The starting design was an antibody Fv modelled against a largely helical face of tubulin-specific chaperone A from Wallemia.

Target sequence: MDYDRQLKIREGVVRRLTKELAMYKEEVEQGEVALSKISDSEDNAEWRRGYQGKLIDESKKLVLDTQQRLSSAEKQLNELRKD

Starting design: VH: QVQLVQSGAEVKKPGSSVKVSCKASGGTFRLYVLSWVRQAPGQGLEWMGWIRPVSGLTNYAQKFQGRVIITADESSNTAYMELNSLKSEDTAVYYCAKEGGKNDSLYSMLIEPYIEIWGQGTMVTVSS VL: DIVLTQTPLSLPVSLGDQASISCRSSQSLLNYFGYTLLHWYLQKPGQSPKLLIYKVSDRASGVPDRFSGSGSGTDFTLKISRVEAEDLGVYFCSQNLYPGNGTFGAGTKLELK

In silico complex, binder last:
């Protein structure tokens, strides 16, 4: 596989992961806002908070996983450019 | 264009299981939210559960909890719904469906959960 | 569970008529972001359901403007200003206020007199 094609692939991976990381971070922020707006006076408040918490936890895990994948992708891109 | 293509019709005996596939094309499969909805003959629509392929996170309607397993395979862009311990009441058309929203992110589950794209349906007949 | 009650269950019409279908929810469908999560689908014979209206009044892509949705609180209406032959089928309202807890109305069959 020639250098120019490998470079475009690795740059594309970095670009995609960077965009996804930003989206997951925003979802964490929006999820926490939604959680804070659930009123104690609602009949199903505890269920709603539990469900919203589950979604926030997933987004937080995706932030961490995506940060690791992005770091690895940036390292692979840098290794290609050194050669 | 997003398209969802399901596996073919199946005839099953009571007590057995069925696994229906749903292959996606177009868009970014890992970022989808895919739902399964069924419709018994001459009846309305019944939501069963959903999956987020990026994480494998699922949620099942209480009626199906313990009998349904929804999975996704990112390498083949295919989701699966397995329904166990089949009864005659499970005779229905089973649809996979993509939830919509303003983007491909998980944002639509928090903001605008609605079904946008439907598969063609898979008839599952349970008879003795 | 959130119950959606559609009326009527059958609506006979002549082509060119105005049609009106009601959906009533057992509770508010307003989410924390200010959206009311009530949607309308049309299922033609032998076909999958297709999205017509989402969030009460927003038309899905390619849906003609003779379809309109309205409502507030727990009472919602789908109107067709001039029924065409392609509009015949079963109309479902749907809610998905809490993902994983979605429900559908029983359906309204729009059919020729």
């Amino acid at each position: 596989m020639d250098y120019d094609r490998q470079l475009k692939i690795r740059e594309g991976v970095v670009r995609r992961l960077t965009k996804e990381l930003a989206m997951y971070k925003e979802e964490v922020e929006q999820g926490e806002v939604a959680l804070s707006k659930i009123s104690d006076s609602e009949d199903n408040a505890e269920w709603r908070r539990g469900y919203q918490g589950k979604l926030i936890d997933e987004s937080k895990k995706l932030v961490l996983d995506t940060q690791q994948r992005l770091s690895s992708a940036e390292k692979q891109l840098n290794e290609l450019r050194k050669d | 264009q997003v398209q969802l293509v399901q596996s073919g019709a199946e005839v099953k005996k009571p007590g057995s299981s069925v696994k229906v596939s749903c292959k996606a094309s177009g868009g970014t499969f890992r970022l989808y939210v895919l739902s399964w909805v069924r419709q018994a003959p001459g009846q309305g629509l019944e939501w069963m559960g959903w999956i987020r392929p990026v994480s494998g996170l699922t949620n099942y309607a209480q009626k199906f909890q313990g009998r349904v397993i929804i999975t996704a395979d990112e390498s083949s862009n295919t989701a699966y719904m397995e329904l166990n311990s089949l009864k005659s009441e499970d005779t229905a058309v089973y649809y996979c469906a993509k939830e919509g929203g303003k983007n491909d992110s998980l944002y639509s589950m928090l903001i605008e959960p609605y079904i946008e794209i439907w598969g063609q349906g898979t008839m599952v007949t349970v008879s003795s | 569970d959130i119950v959606l009650t559609q009326t009527p269950l059958s609506l006979p019409v002549s082509l060119g008529d105005q049609a009106s279908i009601s959906c009533r929810s057992s509770q508010s469908l307003l989410n924390y972001f200010g959206y009311t999560l009530l949607h309308w689908y049309l299922q033609k014979p032998g076909q999958s359901p297709k999205l017509l209206i989402y969030k009460v009044s927003d038309r899905a892509s390619g849906v003609p403007d003779r379809f309109s949705g309205s409502g507030s609180g727990t009472d919602f209406t789908l109107k067709i200003s001039r029924v065409e032959a392609e509009d015949l089928g079963v109309y479902f309202c749907s809610q998905n206020l809490y993902p994983g807890n979605g429900t559908f109305g029983a359906g309204t069959k729009l059919e020729l007199k």

All structures were predicted, and each change's effect on binding was computed rather than measured. Binder residues carry the prefix H: (heavy chain) or L: (light chain), target residues carry none, and numbering is sequential along each chain.

In CDR-H2, H:Arg52 formed a salt bridge with Glu58, H:Ser55 hydrogen-bonded to the same glutamate, and H:Val54 rested on Leu62. CDR-H3 lay across Met23, Glu27 and Gln30, while H:Arg30 of CDR-H1 paired with Glu20. In CDR-L3, L:Tyr98 and L:Pro99 met Trp47, Arg48 and Tyr51. Each mutant was made from and compared with the current lead, initially this design.

## Mutant 1

The CDR-H3 swaps H:p.Leu106Lys and H:p.Tyr107Arg left predicted affinity about the same and were not kept. Both original residues had hydrogen-bonded to Glu27 through the backbone. The lysine found no stable partner, whereas the arginine formed a salt bridge with Glu26. That bridge and new packing by H:Ser108 and L:Phe33 may have offset the losses.

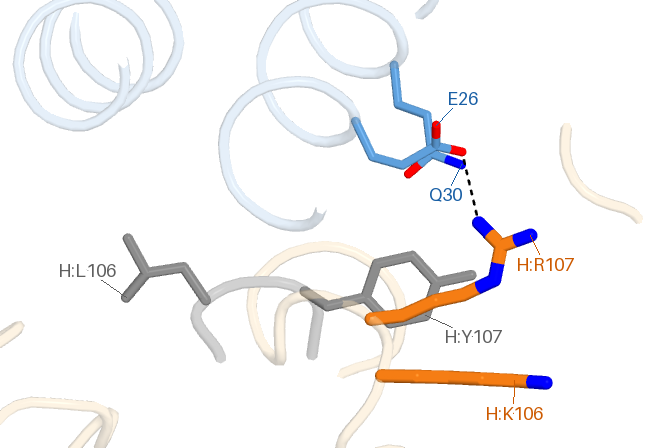
H:p.Leu106Lys and H:p.Tyr107Arg near Glu26 and Gln30, with the old binder laid onto the new pose (old side chains gray, new ones orange, target residues blue). Each close-up shows one of several predicted models, with close polar atoms joined by dashes; the description keeps to bonds found in a majority of the models.

## Mutant 2

Combining H:p.Leu31Val in CDR-H1 with H:p.Leu57Lys in CDR-H2 gave a mutant far inferior by the score. H:Leu31 had only grazed Glu20, Met23 and Tyr24, while H:Leu57 had lain against Lys54 and Glu58. The mutant could not be placed reliably. Repulsion from Lys54 was plausible, but neither swap was tested alone.

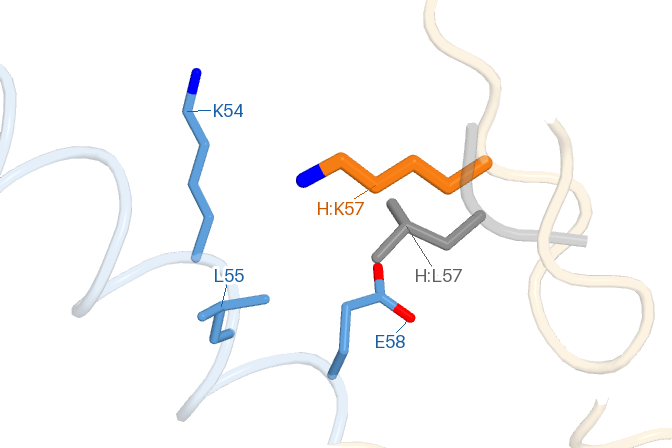
H:p.Leu57Lys beside Lys54, Leu55 and Glu58.

## Mutant 3

Predicted affinity was lower with H:p.Trp50Ile in CDR-H2 and L:p.Pro99His in CDR-L3. The tryptophan had brushed Tyr51 and Leu55, and the proline had met Tyr51 through packing and a backbone hydrogen bond. Changing two neighbours of Tyr51 may have disturbed the fit around its ring, although no dependable pose emerged to show this.

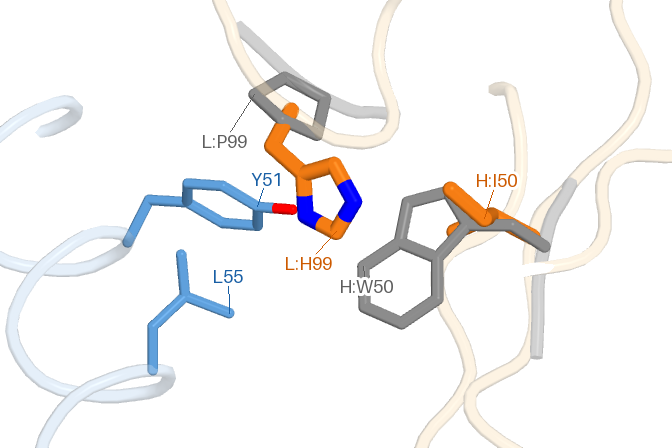
H:p.Trp50Ile and L:p.Pro99His near Tyr51 and Leu55, overlaid on the earlier pose.

## Mutant 4

The single CDR-L1 swap L:p.Tyr32Arg made predicted affinity much lower. The tyrosine had made only glancing contact with Ala34, Lys37, Ile38 and Glu42, and the mutant's placement was uncertain. Such light contacts did not explain so large a drop, though arginine may have been unwelcome near the positive Lys37.

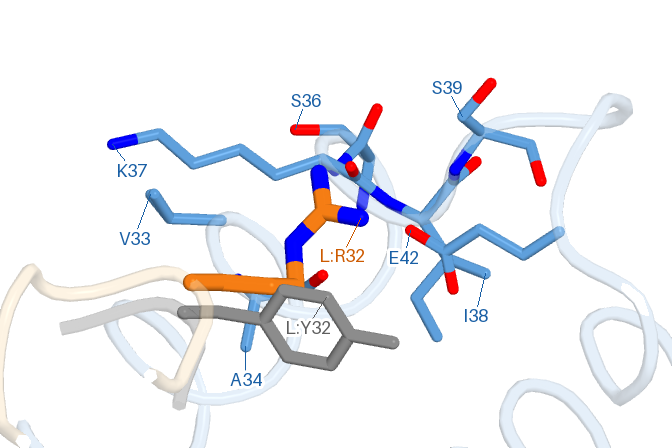
L:p.Tyr32Arg on the earlier pose, with nearby residues including Ala34, Lys37, Ile38 and Glu42.

## Mutant 5

The mutant carrying H:p.Leu57Phe and H:p.Asp104His was superior by the score and became the current lead. Phenylalanine kept the leucine's contacts with Lys54 and Glu58 and also reached Leu55, a suitable partner for a broad nonpolar ring. In CDR-H3, neither residue at H:104 held a steady contact. The ring was therefore the likelier contributor, but its effect was not isolated.

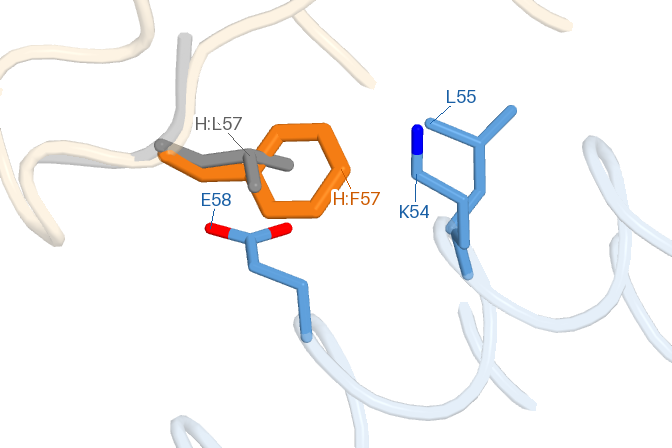
H:p.Leu57Phe with Lys54, Leu55 and Glu58.

## Mutant 6

With H:p.Arg52Trp, predicted affinity was far lower. In the current lead, this CDR-H2 arginine formed salt bridges with both Glu27 and Glu58. A bulky, neutral tryptophan could supply neither, which probably explained why the mutant had no well-defined pose.

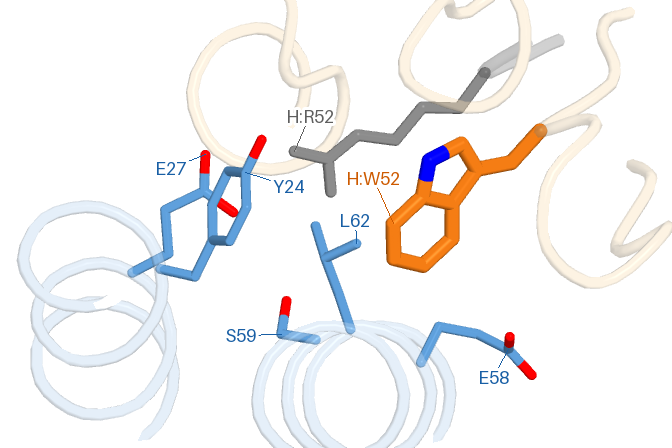
H:p.Arg52Trp among Tyr24, Glu27, Glu58, Ser59 and Leu62.

## Mutant 7

The reversion H:p.His104Asp, together with L:p.Asn101His in CDR-L3, was about level by the score and was not adopted. The restored aspartate just reached Met23, and L:His101 added Tyr51 to the asparagine's contact with Trp47. H:Asn59 replaced H:Trp50 as a hydrogen-bond partner of Tyr51, while H:Arg52 lost its bridge to Glu58. Gains and losses apparently balanced.

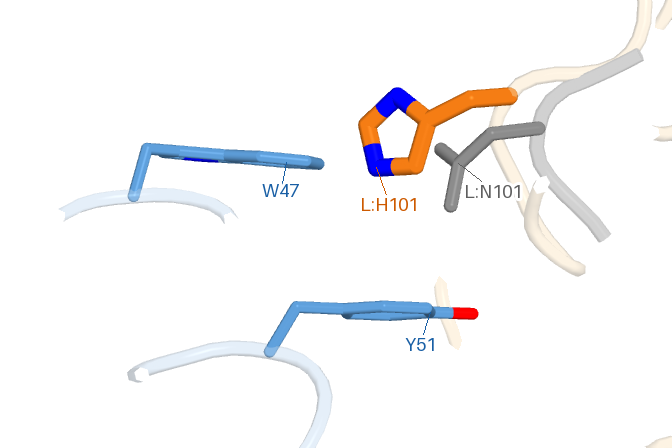
L:p.Asn101His beside Trp47 and Tyr51.

## Mutant 8

H:p.Phe57His proved far inferior by the score. The phenylalanine had covered Lys54, Leu55 and Glu58, whereas the histidine mutant yielded no trustworthy pose. Histidine is smaller and more polar, suggesting that this site needed a nonpolar surface, as leucine and phenylalanine offered, and that a ring alone was insufficient.

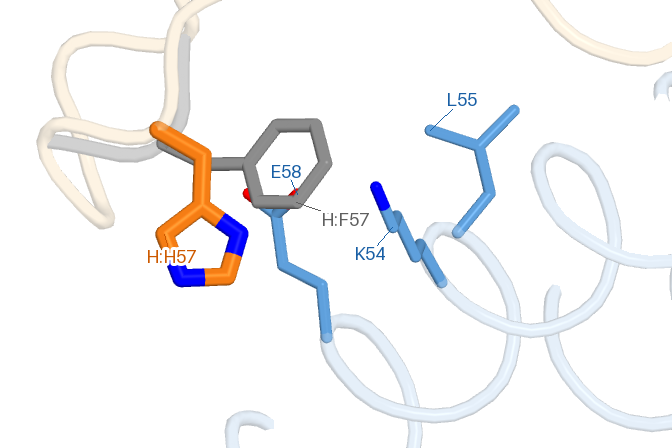
H:p.Phe57His next to Lys54, Leu55 and Glu58.

## Mutant 9

Introducing L:p.Gly100Glu into CDR-L3 lowered predicted affinity. The glycine had scarcely touched Tyr51. Glutamate settled against Trp47, but the hydrogen bonds to Tyr51 from H:Trp50 and the L:Pro99 backbone disappeared. Accommodating the long, charged side chain seemingly cost more than its packing returned.

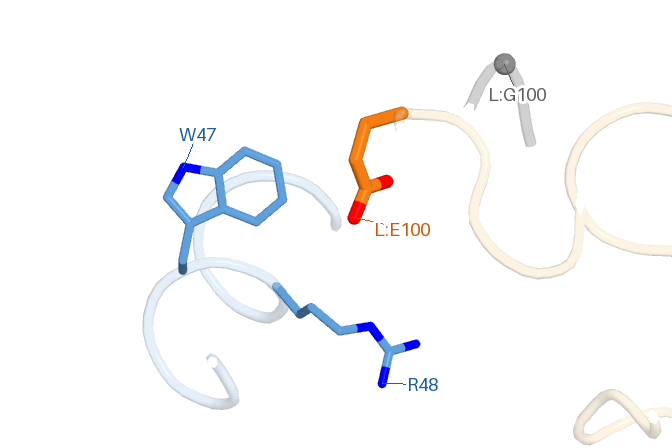
L:p.Gly100Glu near Trp47 and Arg48, with the old binder superimposed on the new pose.

## Mutant 10

Predicted affinity was higher after the CDR-H3 swap H:p.Tyr114Gly, which was carried into the current lead. Neither residue made steady contact with the target. Elsewhere, H:Tyr107 left Glu26, gaining contact with Gly31 and a hydrogen bond to Gln52, and L:Tyr32 reached Gln30, although H:Arg52 lost its packing against Glu58. The benefit was presumably indirect, with glycine letting the loop settle differently.

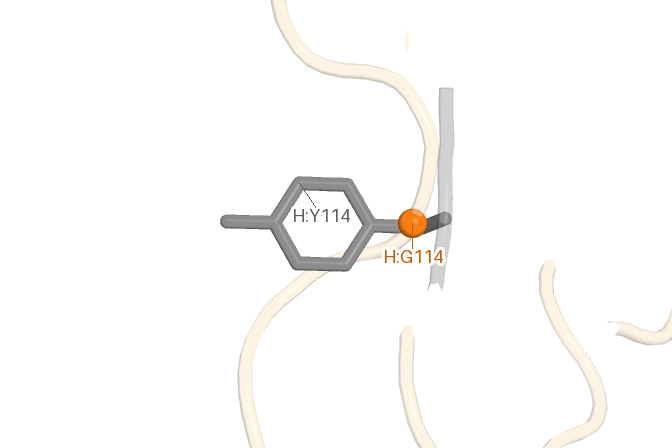
H:p.Tyr114Gly, with no target residue close enough to draw.

## Mutant 11

H:p.Tyr107Gln was inferior to the current lead by the score. The tyrosine had spread over Glu27, Gln30 and Gly31 while hydrogen-bonding to Gln52. Glutamine retained only Gln30, and H:Ser105 replaced H:Leu106 against Glu27. Glycine leaves room on a helix surface, and a flat ring probably filled the space at Gly31 better than a flexible amide.

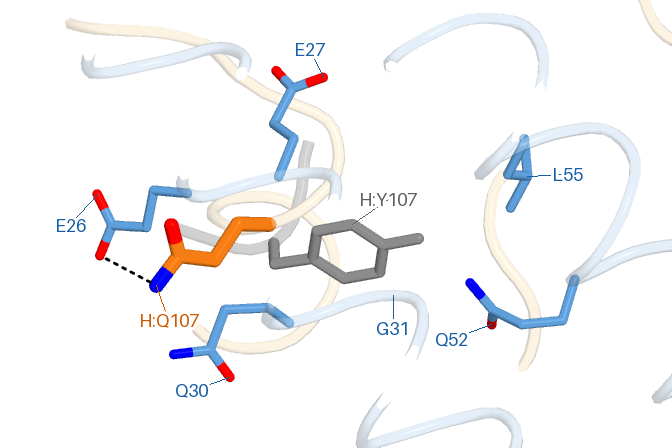
H:p.Tyr107Gln with surrounding residues including Glu27, Gln30, Gly31 and Gln52.

## Mutant 12

Lower predicted affinity followed H:p.Ser55His in CDR-H2. Histidine lay against Glu58 and Leu62 but lacked the serine's hydrogen bond to Glu58. A small hydroxyl donating to the carboxylate appeared to be worth more than extra bulk.

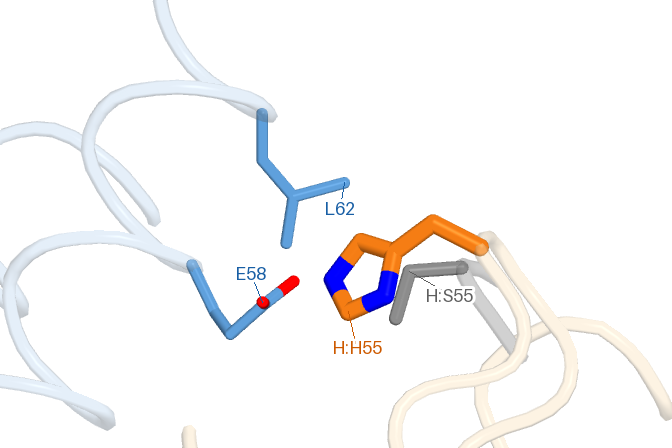
H:p.Ser55His beside Glu58 and Leu62.

## Mutant 13

Together, H:p.Ser55Asp and H:p.Tyr107His were far inferior by the score. They replaced hydrogen-bond partners of Glu58 and Gln52, respectively, and the complex could not be modelled with confidence. Aspartate may have repelled Glu58, and histidine may have fallen short of Gln52, but their effects could not be separated.

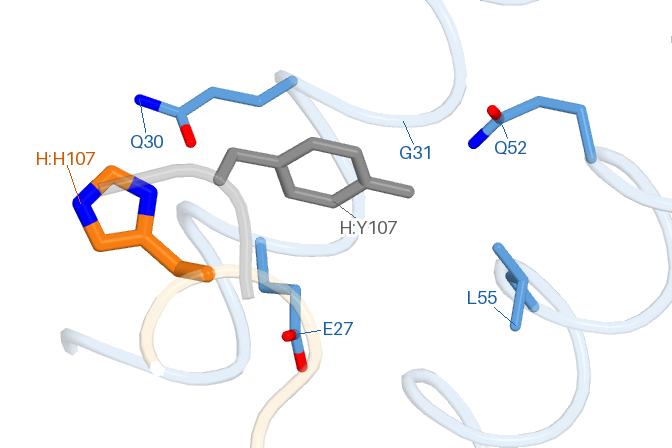
H:p.Tyr107His among Glu27, Gln30, Gly31, Gln52 and Leu55.

## Mutant 14

L:p.Pro99Lys left predicted affinity essentially unchanged, and the current lead stood. Proline had contacted Leu55 and made a backbone hydrogen bond to Tyr51, whereas lysine merely skimmed Tyr51. L:Tyr98 also lost its hydrogen bond to Arg48. The contacts did not explain why these losses were tolerated.

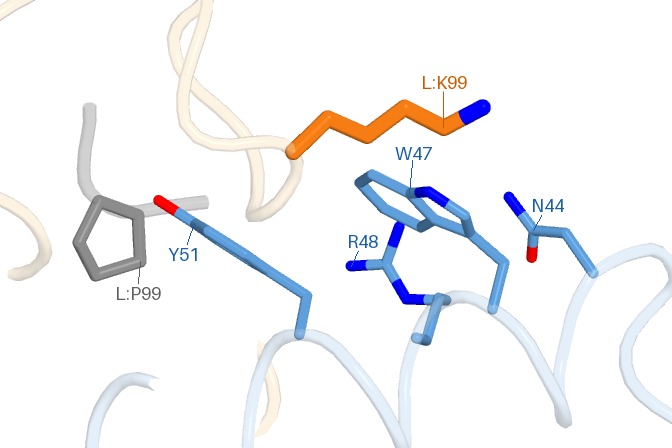
L:p.Pro99Lys near Asn44, Trp47, Arg48 and Tyr51, with the old binder laid onto the new pose.

## Mutant 15

The CDR-H3 pair H:p.Glu99Pro and H:p.Pro113Gly gave higher predicted affinity, and both entered the current lead. Neither position steadily touched the target before or after. However, H:His104 now met Met23, and L:Tyr32 moved from Gln30 and Val33 to lie against Ile38 and hydrogen-bond to Glu42, while L:Tyr98 lost its bond to Arg48. Proline restricts a backbone and glycine frees it, so the pair may have reshaped the loop and shifted its neighbours.

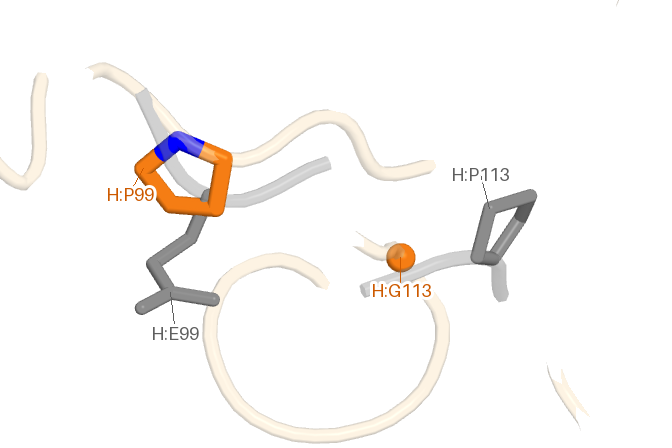
H:p.Glu99Pro and H:p.Pro113Gly, with no target residue near enough to show.

## Mutant 16

By the score, L:p.Pro99Leu with L:p.Gly100Asn was comparable to the current lead, which was retained. Leucine preserved the backbone hydrogen bond to Tyr51 but gave up Leu55, and asparagine contacted Tyr51 more fully than glycine had. Tyr51 also exchanged a hydrogen bond with L:Asn101 for one with H:Asn59, suggesting an even trade.

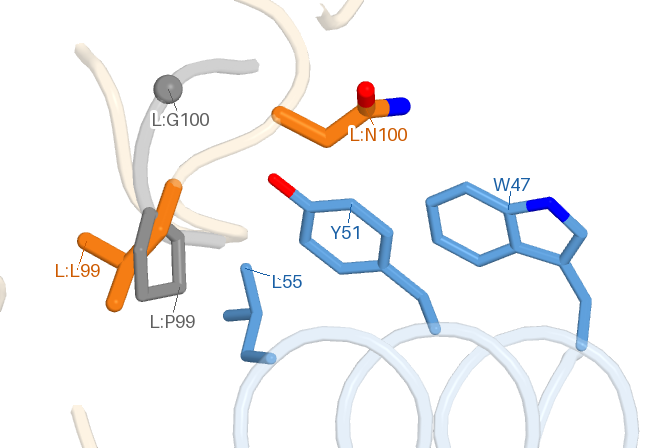
L:p.Pro99Leu and L:p.Gly100Asn with Trp47, Tyr51 and Leu55.

## Mutant 17

Predicted affinity was much lower for H:p.Ser55Glu. Contact with Leu62 persisted, but the hydrogen bond to Glu58 gave way to two closely spaced negative charges. Hydrogen bonds from H:Ser105 to Gln30 and L:Asn101 to Tyr51 were also lost. Repulsion probably explained why glutamate fared worse here than histidine had.

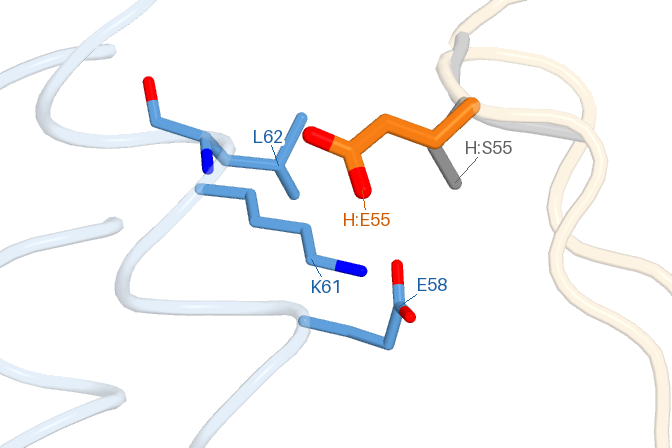
H:p.Ser55Glu near Glu58, Lys61 and Leu62.

## The resulting design

Mutant 15 was the best design overall, far superior to the start by the score, with a confidently predicted interface. It carried H:p.Leu57Phe, H:p.Glu99Pro, H:p.Asp104His, H:p.Pro113Gly and H:p.Tyr114Gly.

Final design: VH: QVQLVQSGAEVKKPGSSVKVSCKASGGTFRLYVLSWVRQAPGQGLEWMGWIRPVSGFTNYAQKFQGRVIITADESSNTAYMELNSLKSEDTAVYYCAKPGGKNHSLYSMLIEGGIEIWGQGTMVTVSS VL: DIVLTQTPLSLPVSLGDQASISCRSSQSLLNYFGYTLLHWYLQKPGQSPKLLIYKVSDRASGVPDRFSGSGSGTDFTLKISRVEAEDLGVYFCSQNLYPGNGTFGAGTKLELK

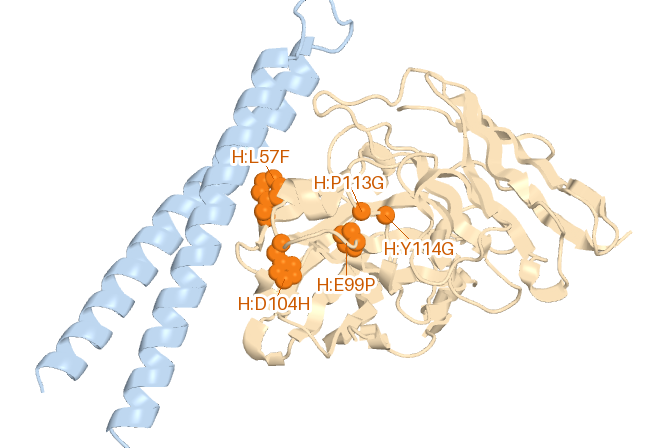
The whole final complex, with the target pale blue, the binder pale orange and side chains that differ from the start as orange spheres.

The predictions favored a binder that met the target's glutamates with a positive arginine at H:52, paired with Glu27, and a small hydrogen-bond donor at H:55, facing Glu58. They also favored a nonpolar side chain at H:57, preferably phenylalanine against Leu55, and tyrosines that both packed and hydrogen-bonded, at H:107 toward Gly31 and Gln52 and at L:32 toward Ile38 and Glu42. CDR-L3 covered Trp47, Arg48 and Tyr51 and tolerated several swaps without improving, whereas glycine and proline swaps near the ends of CDR-H3 helped without steady contacts of their own. The changes to avoid, as modelled, were acidic or bulky residues at H:55, polar replacements at H:57, tryptophan at H:52, glutamine at H:107, arginine at L:32 and glutamate at L:100.